User: The target is a class I SAM-dependent methyltransferase from Aeromonas, possibly just one domain of it, and the starting design is a 91-residue minibinder.

Target: MLEPWLEVAPRRLLDVGAGSGRDAAFLAGLNSGNNVVAVEPCHALSALGQHHTRTLAVTWVNDSMPALSHVIGPFDLILLSAVWMHLSLADRPLALARLGELLSPQGYLVLSLRFSVSEQV

Starting design: EKVITFDEFAKYVEELAKEYGAKDDTEIKIILGSFDFGNGINVIVEFEDDNGEEVELRFELQPVDEDDKDMLILKPIDIKHKKDDDDDDDD

Folding the sequences together gives this model.
């Protein structure tokens, strides 16, 4: 659903928990005018992601939820790549408040969760 | 209608994904934004089922407090399986 919206016009996008840059690269590749800010607190993963996205419009920021204090909005899309599950209950409302500040009025927030049959335990 | 936190909604989404046959190790996308023509926030949950078909679940979330989204009223909208709803949509 969102891919056509992301393809038709240049967008400013935030990828929180960007890991090795797979999602950031995909988002940047949908439109050459897209600008992706990739947030990853782990230096080793960030280094891999910076290399993976070195030819794309991706800016890497060493930051983390809930504060995201070095990230400057607004963003047309904010992607949370498998990070929501790792936030404490106390941090989740703080994160939502901060994400709301960073999101443009017509923007989209996307949470990406990994489904596993065995995780039910 | 339920009054839930967003964390409770995310857990409920995983349970529904299992019920609707989500493929093991698939990515579930929860899309929140101003899709709507009214005052509520439309939420779309997308995942791939065991047959490789896209499933789309739709909900409406309304904050209990208009300026504060700590607690949400969950209103399920009829679930649309993309394959069943529109044969020419994805293929």
């Amino acid at each position: 659903m969102l891919e056509p919206w992301l393809e038709v016009a240049p967008r400013r996008l935030l990828d929180v928990g960007a890991g090795s840059g797979r999602d950031a690269a995909f988002l940047a590749g949908l439109n050459s005018g897209n600008n992706v800010v990739a947030v990853e607190p782990c230096h080793a993963l960030s280094a891999l992601g910076q290399h993976h996205t070195r030819t794309l419009a991706v800016t890497w920021v060493n930051d983390s939820m809930p504060a995201l204090s070095h990230v400057i909005g607004p963003f047309d899309l904010i992607l949370l790549s498998a990070v929501w599950m790792h936030l404490s209950l106390a941090d989740r409302p703080l994160a939502l408040a901060r994400l709301g500040e960073l999101l443009s009025p017509q923007g989209y927030l996307v949470l990406s969760l990994r489904f596993s049959v065995s995780e039910q335990v | 209608e339920k009054v839930i936190t967003f964390d409770e909604f995310a857990k409920y989404v995983e349970e529904l994904a299992k019920e609707y046959g989500a493929k093991d190790d698939t990515e579930i996308k929860i899309i929140l934004g101003s899709f709507d023509f009214g005052n509520g926030i439309n939420v779309i949950v997308e995942f791939e089922d065991d047959n490789g078909e896209e499933v789309e679940l739709r909900f409406e979330l309304q904050p209990v407090d208009e300026d504060d989204k700590d607690m949400l009223i969950l209103k399920p909208i009829d679930i649309k399986h993309k394959k069943d709803d529109d044969d020419d949509d994805d293929d």

How does the design sit on the target?

Expert: The structures and all changes in binding are computed, not measured. The binder's first strand pairs with the target strand running from L109 to F115, through backbone hydrogen bonds from binder D25, T26, I28, I30 and L32. Binder I31 rests on target L2 and V110.

The first helix lies alongside, with F6 against target W84 and L111, and D7 in a salt bridge with target R92. Binder A17, K18, A22, T26 and I28 gather around target F115.

User: What does the mutation E to F at position 14 do?

Expert: It is predicted to be beneficial. The glutamate, in the binder's first helix, only grazes target L113 and F115, whereas phenylalanine settles against both and against R114 and V121. A ring probably suits this largely nonpolar patch better than a charge does. Binder D7 stops packing against target R92, but this candidate becomes the baseline.

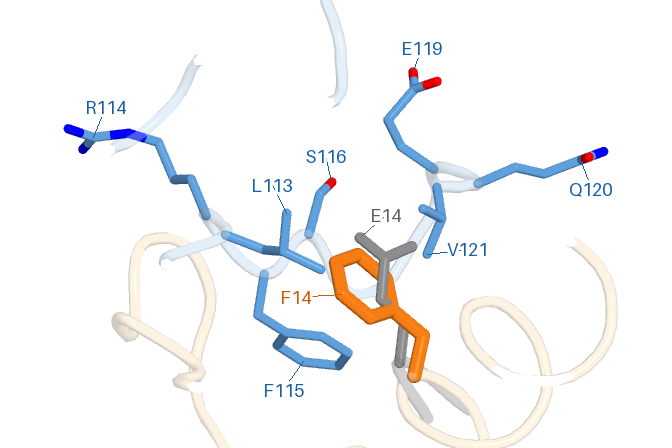
E to F at position 14, with the old side chain gray, the new one orange, and target residues including L113, R114, F115 and V121 blue. Dashes in these pictures mark polar contacts in a single prediction; some don't hold up in repeat predictions, and the text doesn't count them.

User: And A to F at position 17, along the same helix?

Expert: That ranks far lower and is dropped. The alanine fits against target F115, and with phenylalanine there is no reliable model of the complex. The likely reason is that this spot has room only for a small side chain.

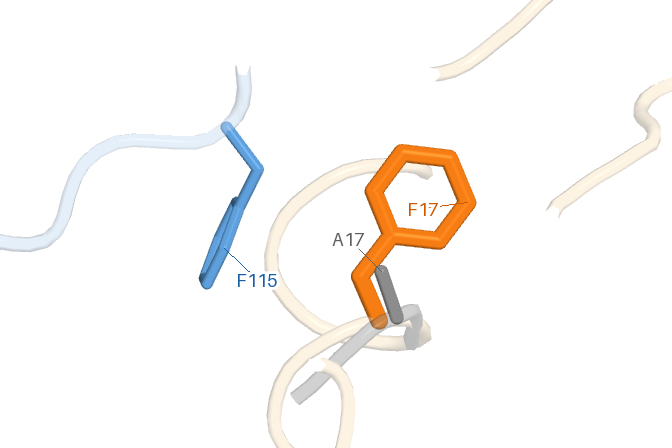
A to F at position 17, beside target F115.

User: What about combining F to Y at position 14, E to Y at position 27 and I to S at position 30?

Expert: Predicted binding is much weaker, so the baseline stays. Before, binder F14 fills its patch, E27 hydrogen-bonds to target S112, and I30 pairs with the backbone of target L111. Afterwards, the binder cannot be placed with confidence. A buried hydroxyl at 14, a lost hydrogen bond at 27 or lost nonpolar bulk at 30 could each contribute, and the effects cannot be separated.

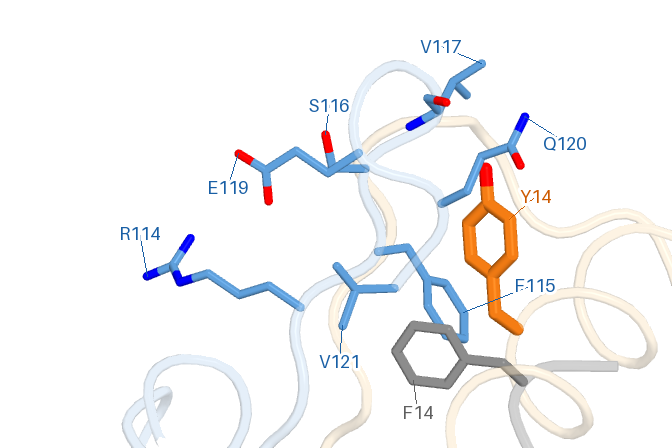
F to Y at position 14, near target R114, F115 and V121.

User: How does K to I at position 75 fare?

Expert: It ranks higher and joins the baseline. Neither side chain, on the binder's fourth strand, keeps in contact with the target. Elsewhere, binder D7 regains its packing against target R92, while D24 loses its packing against target V117. The contacts do not explain the gain, though isoleucine favors strands and might steady the binder's own sheet.

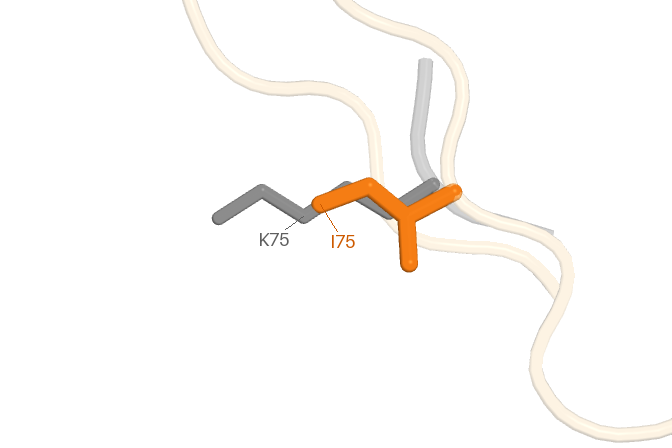
K to I at position 75, with no target residue near enough to show.

User: What happens with I to F at position 30?

Expert: The modelled interaction gets weaker, and isoleucine stays. The backbone bond to target L111 survives, the ring adds packing against target L113, and binder D7 gains a hydrogen bond to target W84. Added contacts evidently need not help. A rigid ring may fit here less comfortably than an aliphatic side chain.

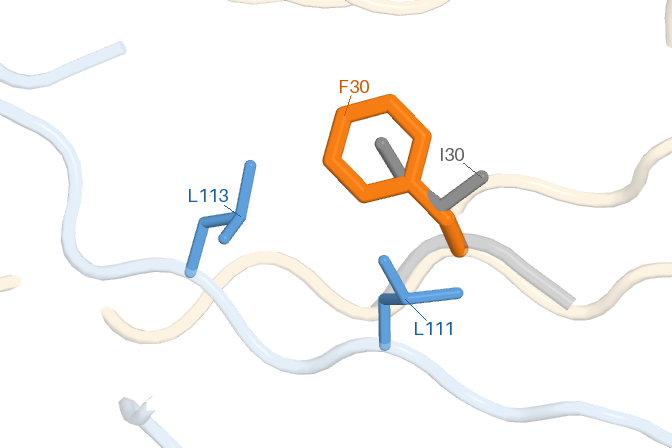
I to F at position 30, next to target L111 and L113.

User: Suppose we make D to T at position 7, K to I at position 23 and I to L at position 30 together.

Expert: Predicted binding is stronger, and all three are carried forward. Threonine replaces the salt bridge and packing against target R92 with a hydrogen bond. Loop position 23 only brushes target F115, before and after, and leucine keeps the backbone bond to target L111. No single mutation can take the credit, but the salt bridge appears dispensable in this combination.

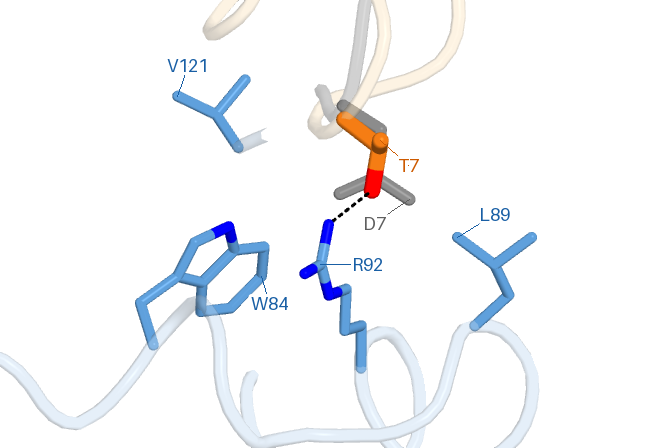
D to T at position 7, among target W84, L89, R92 and V121.

User: Does F to L at position 37 matter?

Expert: It is predicted to be neutral, so the baseline keeps phenylalanine. Neither residue in this binder loop makes lasting contact with the target, which fits the lack of effect.

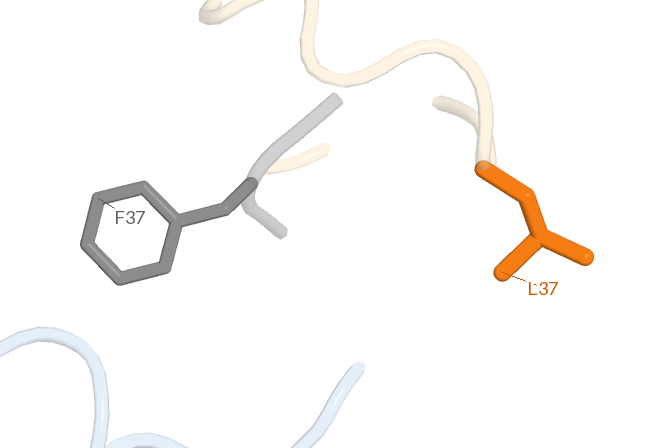
F to L at position 37, with the old binder laid onto the new pose and no target residue close by.

User: And K to I at position 29, in the pairing strand?

Expert: It ranks about the same and is not kept. Lysine skims target L111, while isoleucine lies against target S112, and binder D24 recovers its packing with target V117. Covering a small polar residue like serine probably offers little hydrophobic reward.

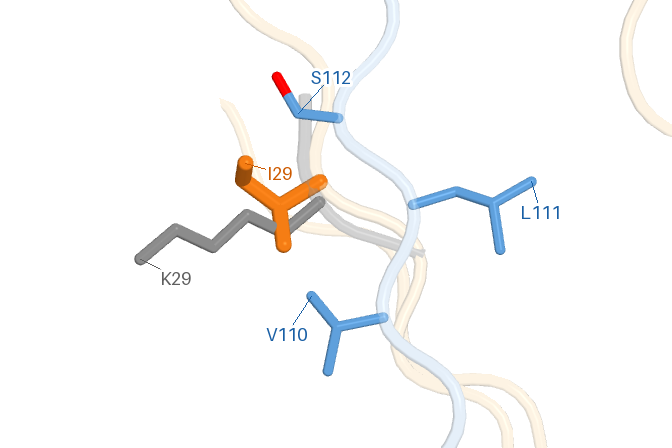
K to I at position 29, alongside target V110, L111 and S112.

User: What does F to W at position 14 give?

Expert: It is predicted to be strongly deleterious, so phenylalanine remains. Where F14 packs against target L113, R114, F115 and V121, tryptophan holds only F115. Binder A10 also comes off target V121, and A17 and K18 come off F115. This suggests that the larger ring props the helix away from the surface.

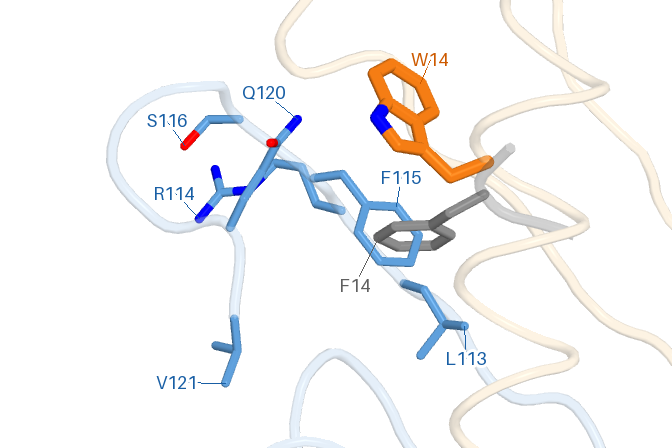
F to W at position 14, near target L113, R114, F115 and V121.

User: How about D to V at position 70?

Expert: That candidate ranks lower and is set aside. The aspartate, in a binder loop, lightly touches target P93. Valine makes no consistent contact, although binder D68 now leans on P93. These small shifts leave the loss unexplained, but a side chain that branches close to the backbone may suit this loop poorly.

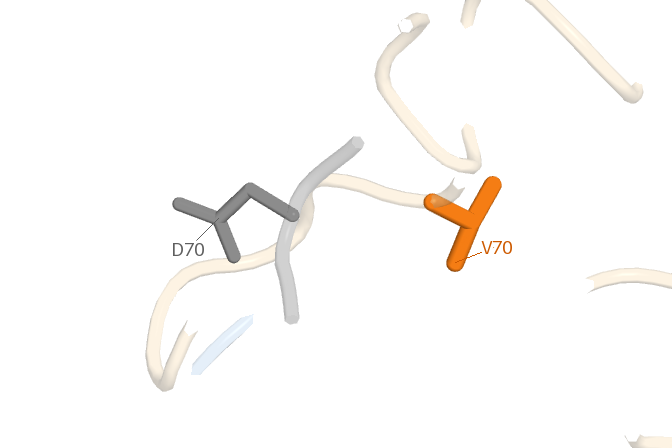
D to V at position 70, with the old binder overlaid on the new pose and no target residue in range.

User: What if D to P at position 24, T to S at position 26 and D to R at position 70 come together?

Expert: The modelled interaction gets weaker, and none is adopted. Binder D24 hydrogen-bonds to the backbone of target V117, a bond lost with proline, which just grazes target F115. Serine preserves the backbone pairing with F115, arginine loses the light touch on target P93, and binder A17 slips off F115. The missing hydrogen bond is a plausible cause, but it is not isolated.

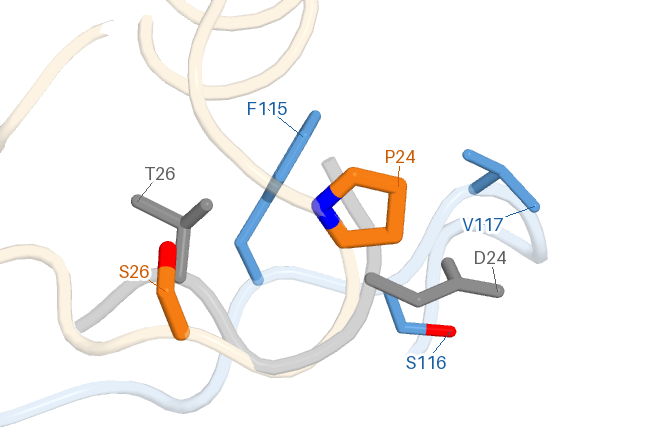
D to P at position 24 and T to S at position 26, by target F115, S116 and V117.

User: What is the effect of I to K at position 28?

Expert: Predicted binding is far weaker, so isoleucine is retained. It pairs with the backbone of target L113 and presses its side chain against target F115. With lysine, no dependable pose emerges. Putting a charge into this nonpolar cluster is probably costly.

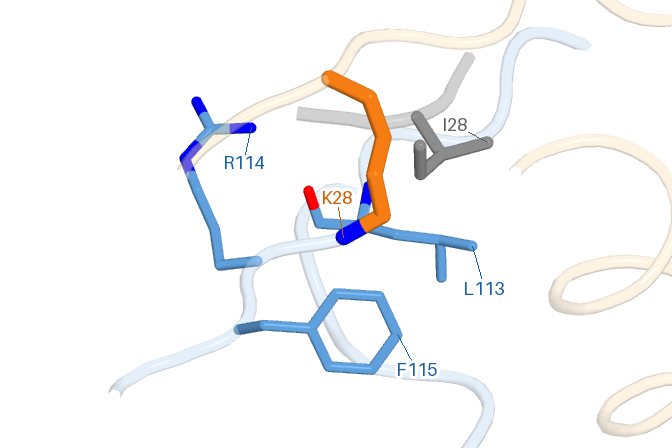
I to K at position 28, facing target L113, R114 and F115.

User: And K to V at position 29?

Expert: The modelled interaction is essentially unchanged, and lysine stays. Valine makes only glancing contact with target V110 and L111, much as lysine does with L111. Along with the isoleucine result, this suggests that the side chain here contributes little.

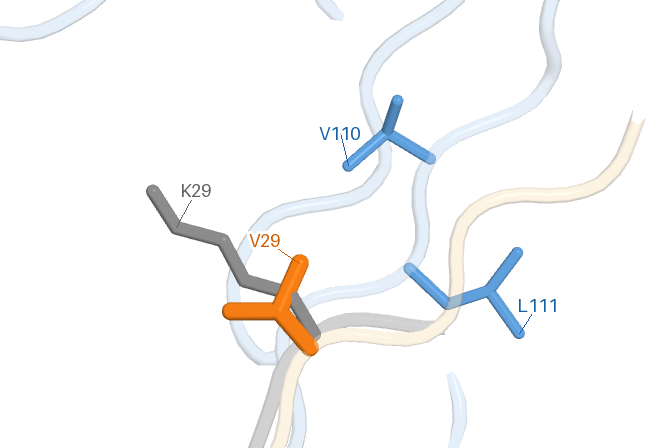
K to V at position 29, near target V110 and L111.

User: How does D to Y at position 70 compare?

Expert: It ranks level with the baseline and is not taken up. A faint contact with target P93 gives way to a faint one with target L96, and binder D68 again leans on P93. Since that D68 contact also appears with valine, it cannot account for their different outcomes.

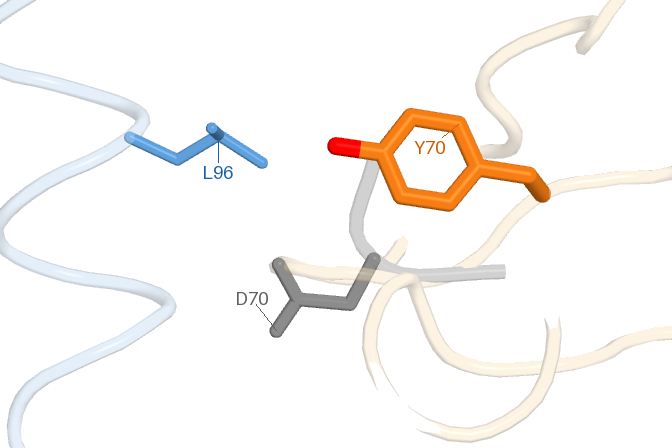
D to Y at position 70, near target L96, with the old binder laid onto the new pose.

User: What does T to S at position 26 do alone?

Expert: It is predicted to be neutral, leaving threonine in place. Both residues make the backbone bond to target F115, and binder D24 gains packing against target V117. The threonine methyl seems unimportant, so the earlier combined loss more likely comes from proline at 24, arginine at 70, or the combination itself.

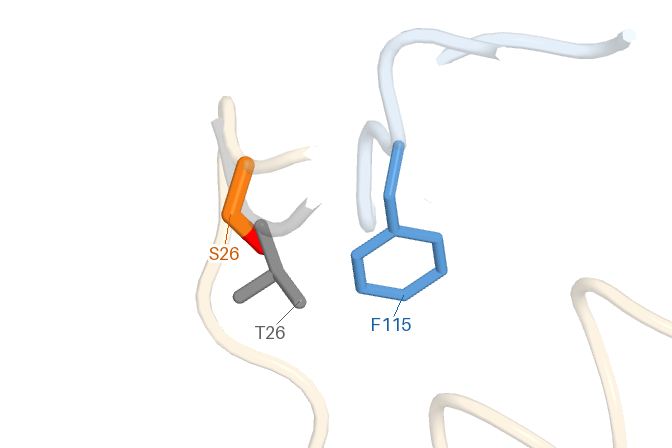
T to S at position 26, beside target F115.

User: What about L to R at position 30?

Expert: It ranks much lower and is discarded. Leucine pairs with the backbone of target L111, but the arginine candidate has no trustworthy docked position. A long, charged side chain presumably sits badly beside target L111 and L113.

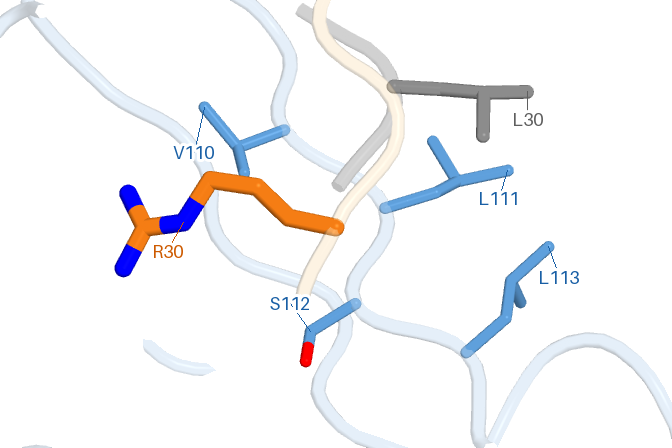
L to R at position 30, with the variant laid onto the earlier design's pose near target V110, L111, S112 and L113.

User: And T to W at position 7?

Expert: That mutation is predicted to be highly deleterious, so threonine is kept. Its hydrogen bond to target R92 is replaced by tryptophan packing against R92 and target V121. Aspartate and threonine both give the arginine a polar partner, and the bulky ring may remove that while crowding the site.

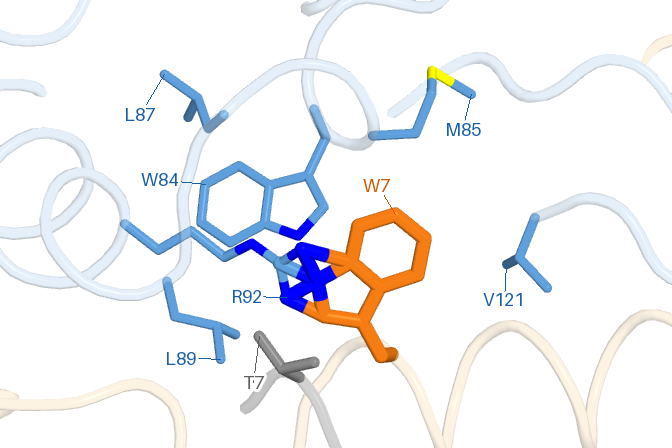
T to W at position 7, surrounded by target W84, L89, R92 and V121.

User: Which design comes out best overall?

Expert: The present baseline, which ranks far higher than the start and has a confidently predicted interface. It carries D to T at position 7, E to F at position 14, K to I at position 23, I to L at position 30 and K to I at position 75.

Final design: EKVITFTEFAKYVFELAKEYGAIDDTEIKLILGSFDFGNGINVIVEFEDDNGEEVELRFELQPVDEDDKDMLILIPIDIKHKKDDDDDDDD

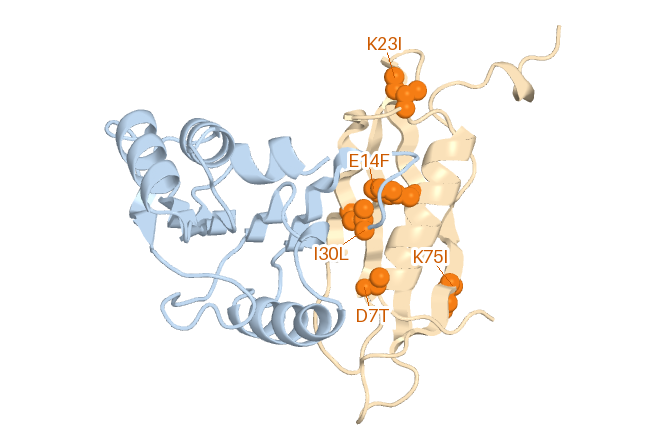
The final complex, with the target pale blue, the binder pale orange and the side chains that differ from the start as orange spheres.

User: So what does this target want from a binder?

Expert: The predictions favor a strand paired along target L109 to F115, with a helix covering the adjacent nonpolar surface. Around target F115, they favor phenylalanine at binder position 14, a small residue at 17 and a hydrophobic one at 28. Position 30 suits leucine or isoleucine, and position 7 a small polar partner for target R92. Aspartate at 24 seems worth keeping, and isoleucine at 75 is favored without touching the target.

Binder F6, I31, L32 and F35 add nonpolar packing in the final model, though no candidate varies them. Positions 26, 29 and 37 tolerate the replacements tried on their own.

The predictions argue against tryptophan at 7 or 14, phenylalanine at 17 or 30, positive charge at 28 or 30, and valine at 70. They favor side chains that match the space and polarity of each site over ones that simply add contact.